The target was a GCN5-related N-acetyltransferase from Sulfuricurvum.

Target sequence: MIVRRANYKDIPEMSSLLSELFAIEDDFTVDAEKQSRGLKLLLDTPNAVVLVAEEDECVIGMVSMQSLVSTAIGENVGLIEDMIVTQAHRGKRIGSSLLEALIAESAKKNYGRLSLGADNRNSGAIAFYQKYGFTTSHMGLMYRVNG

Starting minibinder sequence: MAAVFLGVDDDDNVVITVISADDPDEELLDAARRFRRLMRGRKLSGEERARLLVAYLEREGLGDYLSDESLREYQ

Predicted structure:
Amino acid sequence: MIVRRANYKDIPEMSSLLSELFAIEDDFTVDAEKQSRGLKLLLDTPNAVVLVAEEDECVIGMVSMQSLVSTAIGENVGLIEDMIVTQAHRGKRIGSSLLEALIAESAKKNYGRLSLGADNRNSGAIAFYQKYGFTTSHMGLMYRVNG
Amino acid sequence: MAAVFLGVDDDDNVVITVISADDPDEELLDAARRFRRLMRGRKLSGEERARLLVAYLEREGLGDYLSDESLREYQ
Repeated sequence: MIVRRANYKDIPEMSSLLSELFAIEDDFTVDAEKQSRGLKLLLDTPNAVVLVAEEDECVIGMVSMQSLVSTAIGENVGLIEDMIVTQAHRGKRIGSSLLEALIAESAKKNYGRLSLGADNRNSGAIAFYQKYGFTTSHMGLMYRVNG
Repeated sequence: MAAVFLGVDDDDNVVITVISADDPDEELLDAARRFRRLMRGRKLSGEERARLLVAYLEREGLGDYLSDESLREYQ
């Protein structure tokens, strides 16, 4: 397995990974055009880190991290998103390899904190992140959809 | 600057992490892919594969990209 930075050629395979994730999260509608557009914006975002895992030259997992300013920390911090591994390769430490690489990138950037959203109903995912020093918080995420 | 980190996972697979401060790292990726094709089907442990990969990258003139941690572990 090779862990590396994503590029534009990876967008179709990353979009397929996102579609796999959204189907699991009770979203029966997949919008590949939105996903591809979002992935291009992400790759074009300064200081964003997008990693892929490849096996036999196929993308089998991804993770992303974007920079935020934290007034509480007084530093830049990383927001981790889009952690997904194909169903066929789950349980093979691919998520571990992606997360370890991303944590190393955050250290190079001197980020004061890493944060992520984890589904409370997914105890396996929570346990996985806890192995890497993530702790749960009392803060919830609230959405307002525009338009 | 170091751009290649090697590890062996719990399933005895070599994990090759290729991260550089500068895009691109195609020469490193192409070498890593060639090595994996050369080792396909061989009955070698993850540690043996990692040591062979270090020797391979050094022979290809890419040894300076290996992390100090990878060299200490697998050289």

Every structure here was predicted, and every verdict on binding was computed from those structures rather than measured.

## Variant 1: positions 33 and 40

Changing the binder's arginine 33 to lysine and arginine 40 to glycine was predicted to make it less potent at binding than the starting design, our first template. Arg33, on the first helix, had formed a salt bridge with target Glu54, and Arg40, in a loop, had formed one with target Asp56. The variant could not be placed reliably on the target. Glycine cannot make a salt bridge, which may have mattered, but the two mutations were not separated.

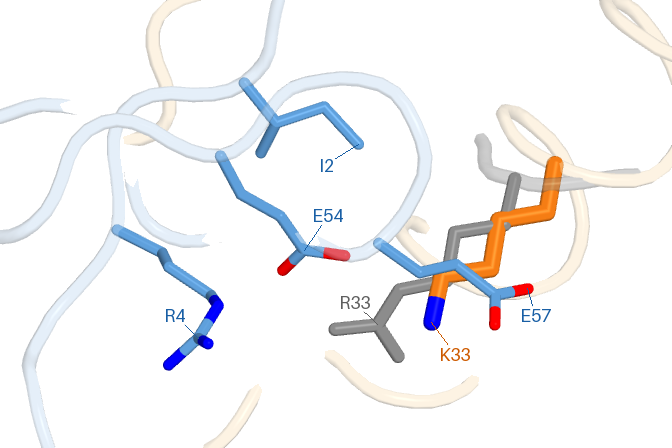
Arginine 33 to lysine, with the old side chain in gray, the new one in orange, and target Ile2, Arg4, Glu54 and Glu57 in blue. Here and below, any dashes link polar atoms that lie close in one sampled model; a bond that most other predictions lack is treated as absent in the text.

## Variant 2: position 9

With aspartate 9 changed to phenylalanine, affinity was expected to decrease. Asp9, on the binder's first strand, had rested against target Arg93, and the variant had no dependable binding geometry. A small acid probably suited that positively charged neighbour better than a bulky ring did.

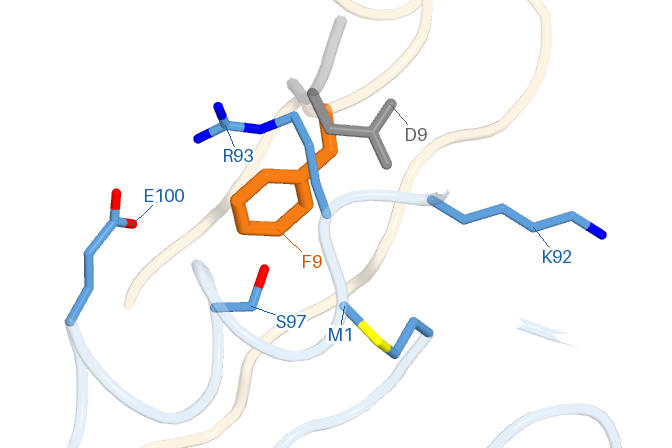
Aspartate 9 to phenylalanine, overlaid on the template's pose, with target Lys92, Arg93, Ser97 and Glu100.

## Variant 3: positions 9 and 29

The computed verdict on aspartate 9 to lysine with leucine 29 to glutamine was a setback. No convincing complex emerged, so we can only reason from the template. There, lysine would bring a positive charge toward target Arg93, while glutamine would replace a hydrophobic helix residue lying against target Arg4. Either could have been costly.

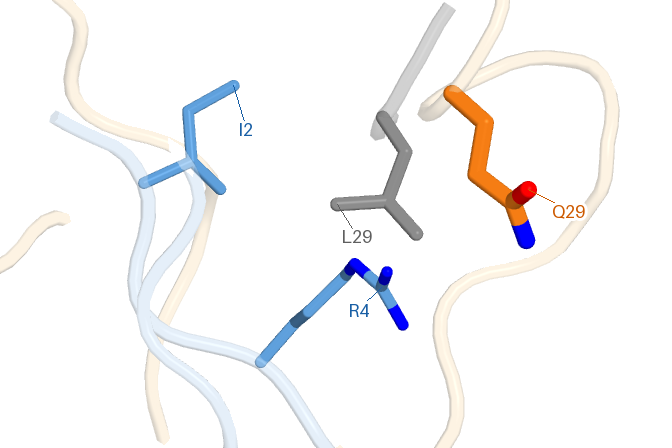
Leucine 29 to glutamine, overlaid on the template's pose, with target Ile2 and Arg4.

## Variant 4: positions 20 and 60

Where serine 20 went to aspartate and glutamate 60 to asparagine, predicted affinity was preserved. The binder's loop residue Ser20 had only grazed target Arg5, and aspartate added equally faint contacts with target Glu105 and Lys108. Position 60, on the second helix, made no lasting contact in either form. The template stayed.

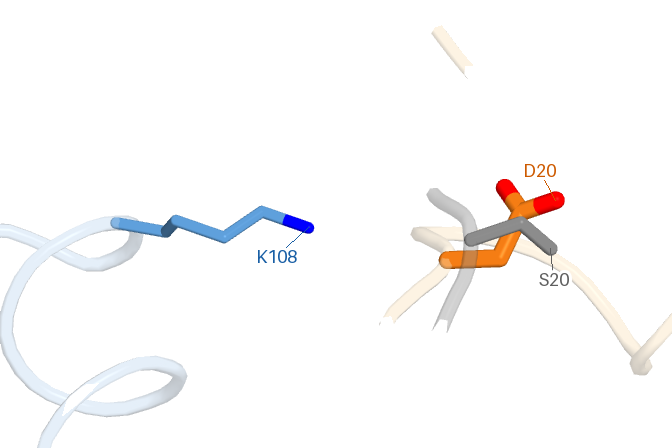
Serine 20 to aspartate, with target Lys108.

## Variant 5: position 10

The modelled complex bearing aspartate 10 to glutamate was about as tight as the template's. This binder loop residue stopped packing against target Arg93 but kept its salt bridge to it, suggesting that charge mattered more than exact fit here. The mutation was not kept.

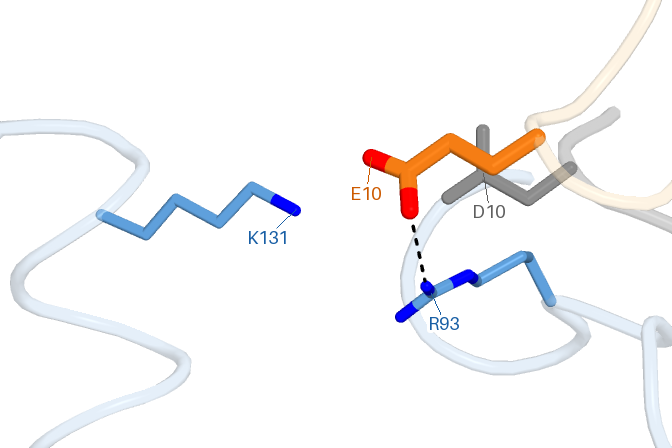
Aspartate 10 to glutamate, with target Arg93 and Lys131.

## Variant 6: position 9

Changing aspartate 9 to glutamate was predicted to leave the binder less potent than the template. The charge was the same and the side chain only one carbon longer, yet the binder's placement became uncertain. Charge alone evidently did not explain aspartate's role beside target Arg93; its short reach, or its effect on the binder's own fold, may have counted.

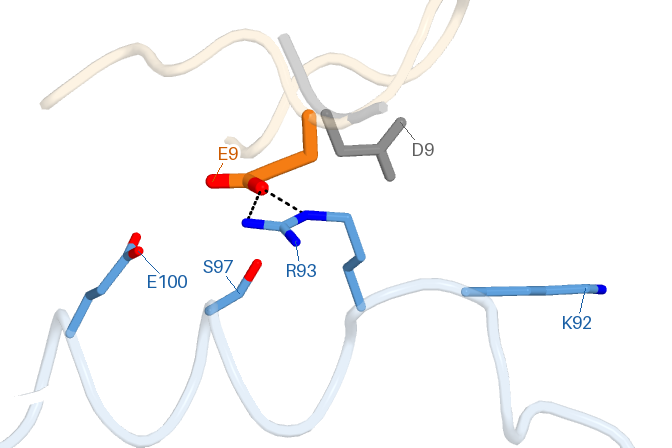
Aspartate 9 to glutamate, with target Lys92, Arg93, Ser97 and Glu100.

## Variant 7: position 33

With arginine 33 changed to histidine, affinity was expected to stay put. Histidine traded the salt bridge to target Glu54 for a hydrogen bond and packing, still lay against target Glu57, and removed a positive charge near target Arg4. Elsewhere, binder Thr17 met target Ala101, and binder Ser20 gained backbone hydrogen bonds with target Arg5 and Glu105. Gains and losses may have cancelled, and the template was unchanged.

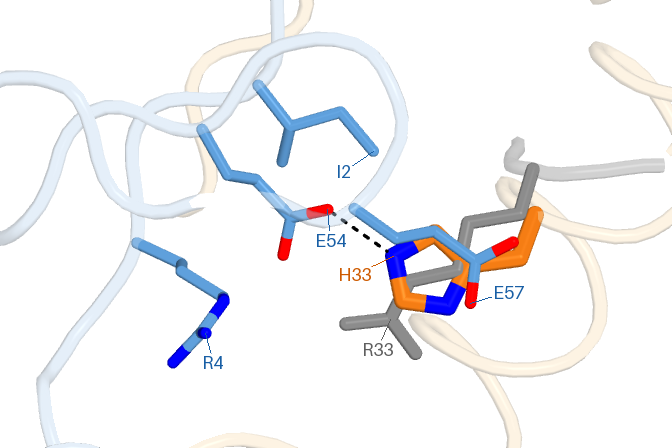
Arginine 33 to histidine, with target Ile2, Arg4, Glu54 and Glu57.

## Variant 8: positions 14 and 29

The prediction for valine 14 to leucine with leucine 29 to isoleucine was a large improvement, and this variant became the template. The contacts did not explain it. Position 14, on the binder's second strand, kept its backbone hydrogen bond with target Met1, and position 29 still leaned on target Arg4. The reshaped hydrophobic side chains may have seated the strand and helix better, but neither can be credited alone.

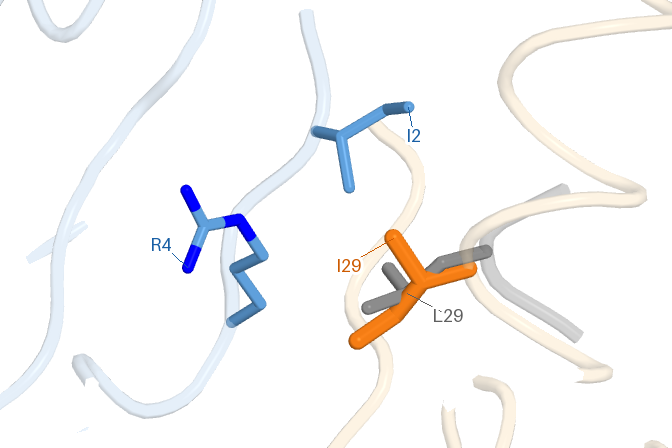
Leucine 29 to isoleucine, with target Ile2 and Arg4.

## Variant 9: position 36

Where arginine 36 went to leucine, predicted affinity climbed, and the mutation was carried forward. On the binder's first helix, arginine had both packed against target Ile2 and formed a salt bridge with target Glu55. Leucine kept only the packing. Covering that hydrophobic strand residue with a nonpolar partner was apparently worth more than the charge pair.

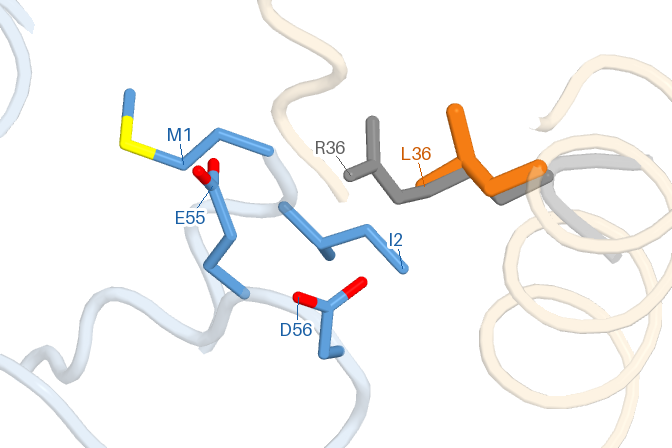
Arginine 36 to leucine, with target Met1, Ile2, Glu55 and Asp56.

## Variant 10: position 20

The complex bearing serine 20 to asparagine was computed to be about as stable as the template's. A glancing contact with target Arg5 became a backbone hydrogen bond, and binder Ala21 also bonded to that arginine. Such bonds often just replace bonds to water, which may be why they brought no clear gain. Serine stayed.

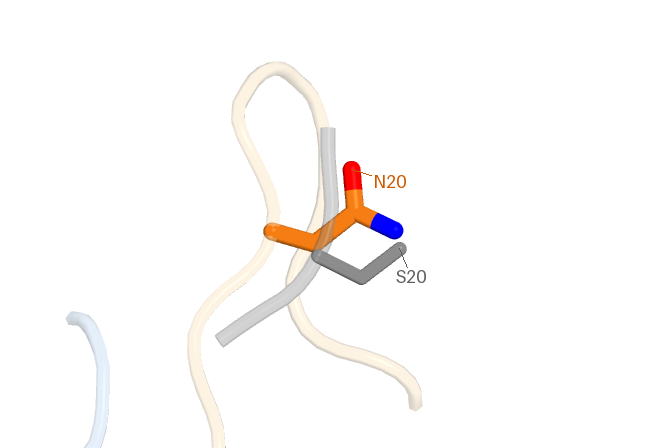
Serine 20 to asparagine, with no target residue near enough to draw.

## Variant 11: positions 14 and 20

Changing leucine 14 to methionine and serine 20 to tryptophan was predicted to make the binder less potent. The backbone bond from position 14 to target Met1 survived, while tryptophan merely brushed target Arg4, Arg5, Glu105 and Lys108. A large ring may have been poorly accommodated among those charges, or methionine may have fitted less well than leucine.

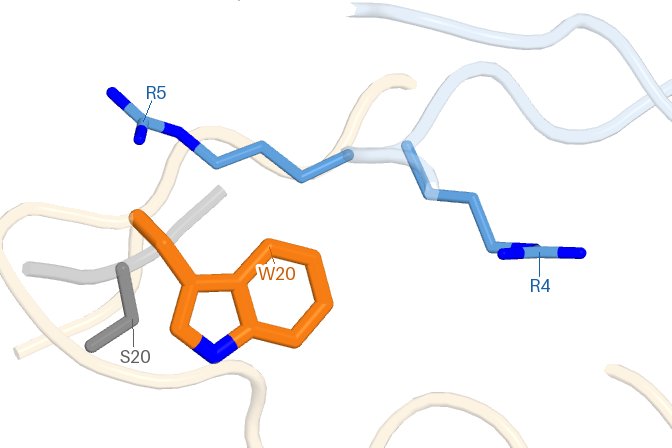
Serine 20 to tryptophan, with target Arg4 and Arg5.

## Variant 12: positions 19 and 33

With isoleucine 19 changed to leucine and arginine 33 to glutamate, affinity was expected to hold steady. On the binder's second strand, position 19 exchanged contacts with target Arg5 and Leu51 for one with Ala101, while staying against Glu105. Binder Glu33 packed against target Glu54 and Glu57, but as a like charge, with no salt bridge. Unless the mutations offset each other, the charge at 33 mattered little. Neither was kept.

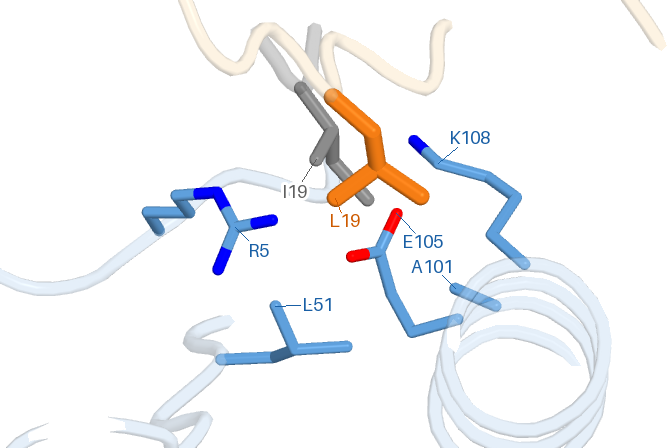
Isoleucine 19 to leucine, with target Arg5, Leu51, Ala101, Glu105 and Lys108.

## Variant 13: positions 15 and 18

Valine 15 to alanine with valine 18 to isoleucine amounted to a predicted setback. Both lay on the binder's second strand. Val15 had packed against target Met1, whereas alanine only skimmed Met1 and Ser97; position 18 kept its backbone pairing with target Val3. New contacts from binder Ala21 to target Arg5, and from binder Pro24 and Glu26 to target Asn7, did not compensate. Lost packing was a plausible cause, though the extra bulk at 18 could have contributed.

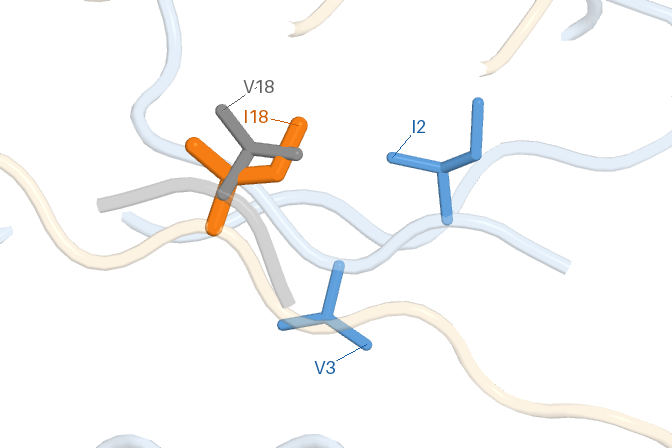
Valine 18 to isoleucine, with target Ile2 and Val3.

## Variant 14: positions 24 and 27

Where proline 24 went to serine and glutamate 27 to proline, modelled affinity rose, and both mutations joined the template. Neither position touched the target consistently, before or after, but binder Asp25 gained a salt bridge with target Arg5. Proline often suits the start of a helix, so the pair may have reshaped the turn into the first helix and presented Asp25 better.

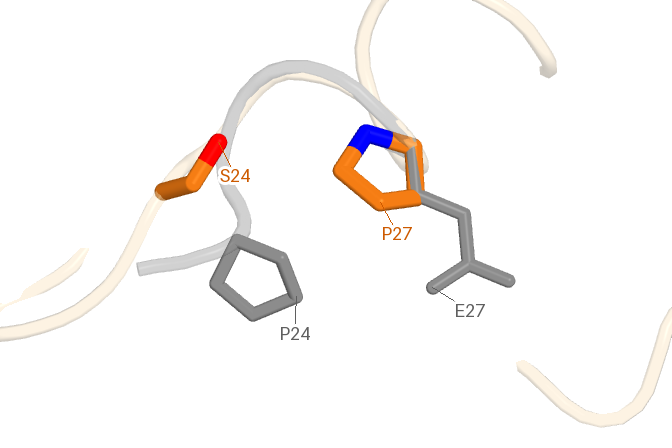
Proline 24 to serine and glutamate 27 to proline, with no target residue within drawing range.

## Variant 15: position 3

The complex bearing alanine 3 to glutamate was predicted to be tighter, and this variant became the template. Alanine, on the binder's first strand, had made no stable contact; glutamate reached Lys108 on the target's helix and formed a salt bridge, a likely source of the gain. Binder Ile19 also shifted from target Arg5 and Leu51 to Ala101 and Lys108. Binder Thr17 picked up target Ala101, while binder Ser20 lost a backbone hydrogen bond with target Arg5.

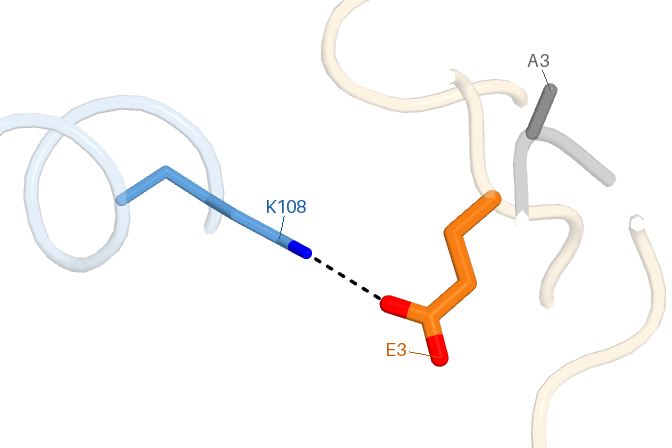
Alanine 3 to glutamate, with target Lys108.

## Variant 16: position 17

Changing threonine 17 to leucine was predicted to leave the binder about equally potent. From the second strand, leucine kept threonine's contacts with target Val3 and Ala101 and added Ser97. Touching that small polar residue probably offered a hydrophobic side chain little, and the template retained threonine.

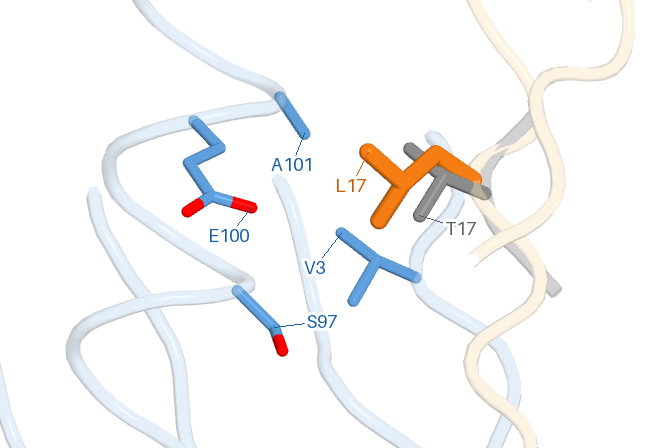
Threonine 17 to leucine, with target Val3, Ser97, Glu100 and Ala101.

## Variant 17: positions 16 and 17

With isoleucine 16 changed to valine and threonine 17 to tyrosine, affinity was expected to fall sharply. Valine preserved the backbone bonds with target Met1 and Val3 but no longer packed against Ile2. Tyrosine touched the same target residues that leucine had. Binder Ile19 also lost target Lys108, and binder Ser20 lost its backbone bond with target Glu105. The shorter side chain may have left a gap, or the ring may have pushed the strand away from the target's helix; the pair did not tell us which.

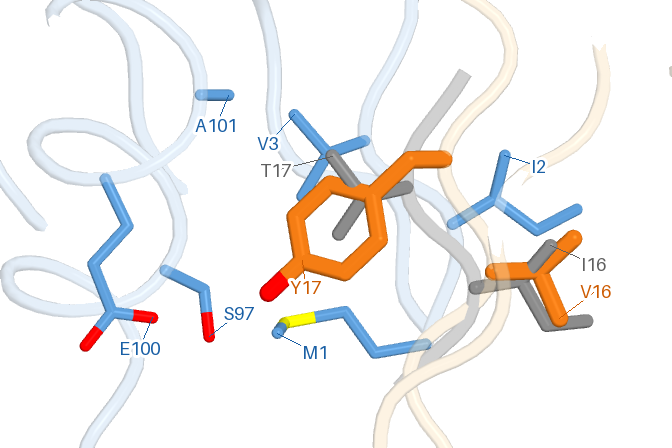
Isoleucine 16 to valine and threonine 17 to tyrosine, with target Met1, Ile2, Val3, Ser97 and Ala101.

## What the target wanted

The best design overall was variant 15, predicted to bind far better than the start. It carried alanine 3 to glutamate, valine 14 to leucine, proline 24 to serine, glutamate 27 to proline, leucine 29 to isoleucine and arginine 36 to leucine.

Final sequence: MAEVFLGVDDDDNLVITVISADDSDEPLIDAARRFLRLMRGRKLSGEERARLLVAYLEREGLGDYLSDESLREYQ

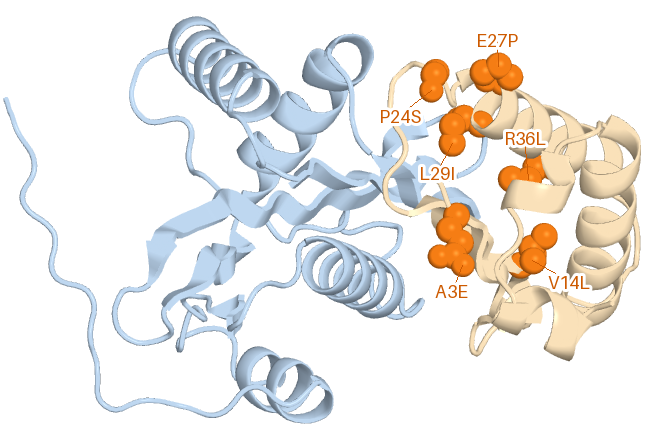
The whole final complex, with the target in pale blue, the binder in pale orange and the side chains that differ from the start as orange spheres.

The predictions favored a binder that paired its second strand with the target's first, through backbone bonds from Leu14, Ile16 and Val18 to target Met1 and Val3. Around that pairing they favored medium-sized hydrophobic side chains: binder Val15 on target Met1, Ile16 and Leu36 on target Ile2, Ile29 along target Arg4, and Ile19 against the target's helix. Position 17 accepted threonine or leucine.

At the edges, the favored design matched charges. Binder Glu3 met target Lys108, an acid at 10 met target Arg93, and binder Arg37 and Arg40 met target Glu57 and Asp56, although neither arginine was tested alone. Position 33 appeared tolerant, position 20 accepted small polar residues, and Ser24 with Pro27 seemed to help indirectly.

The predictions argued against replacing binder Asp9, even with glutamate, although it made no steady contact in the final complex. Less certainly, because these mutations came in pairs, they argued against glycine at 40, large aromatic rings at 17 or 20, and shortening the hydrophobic side chains at 15 or 16.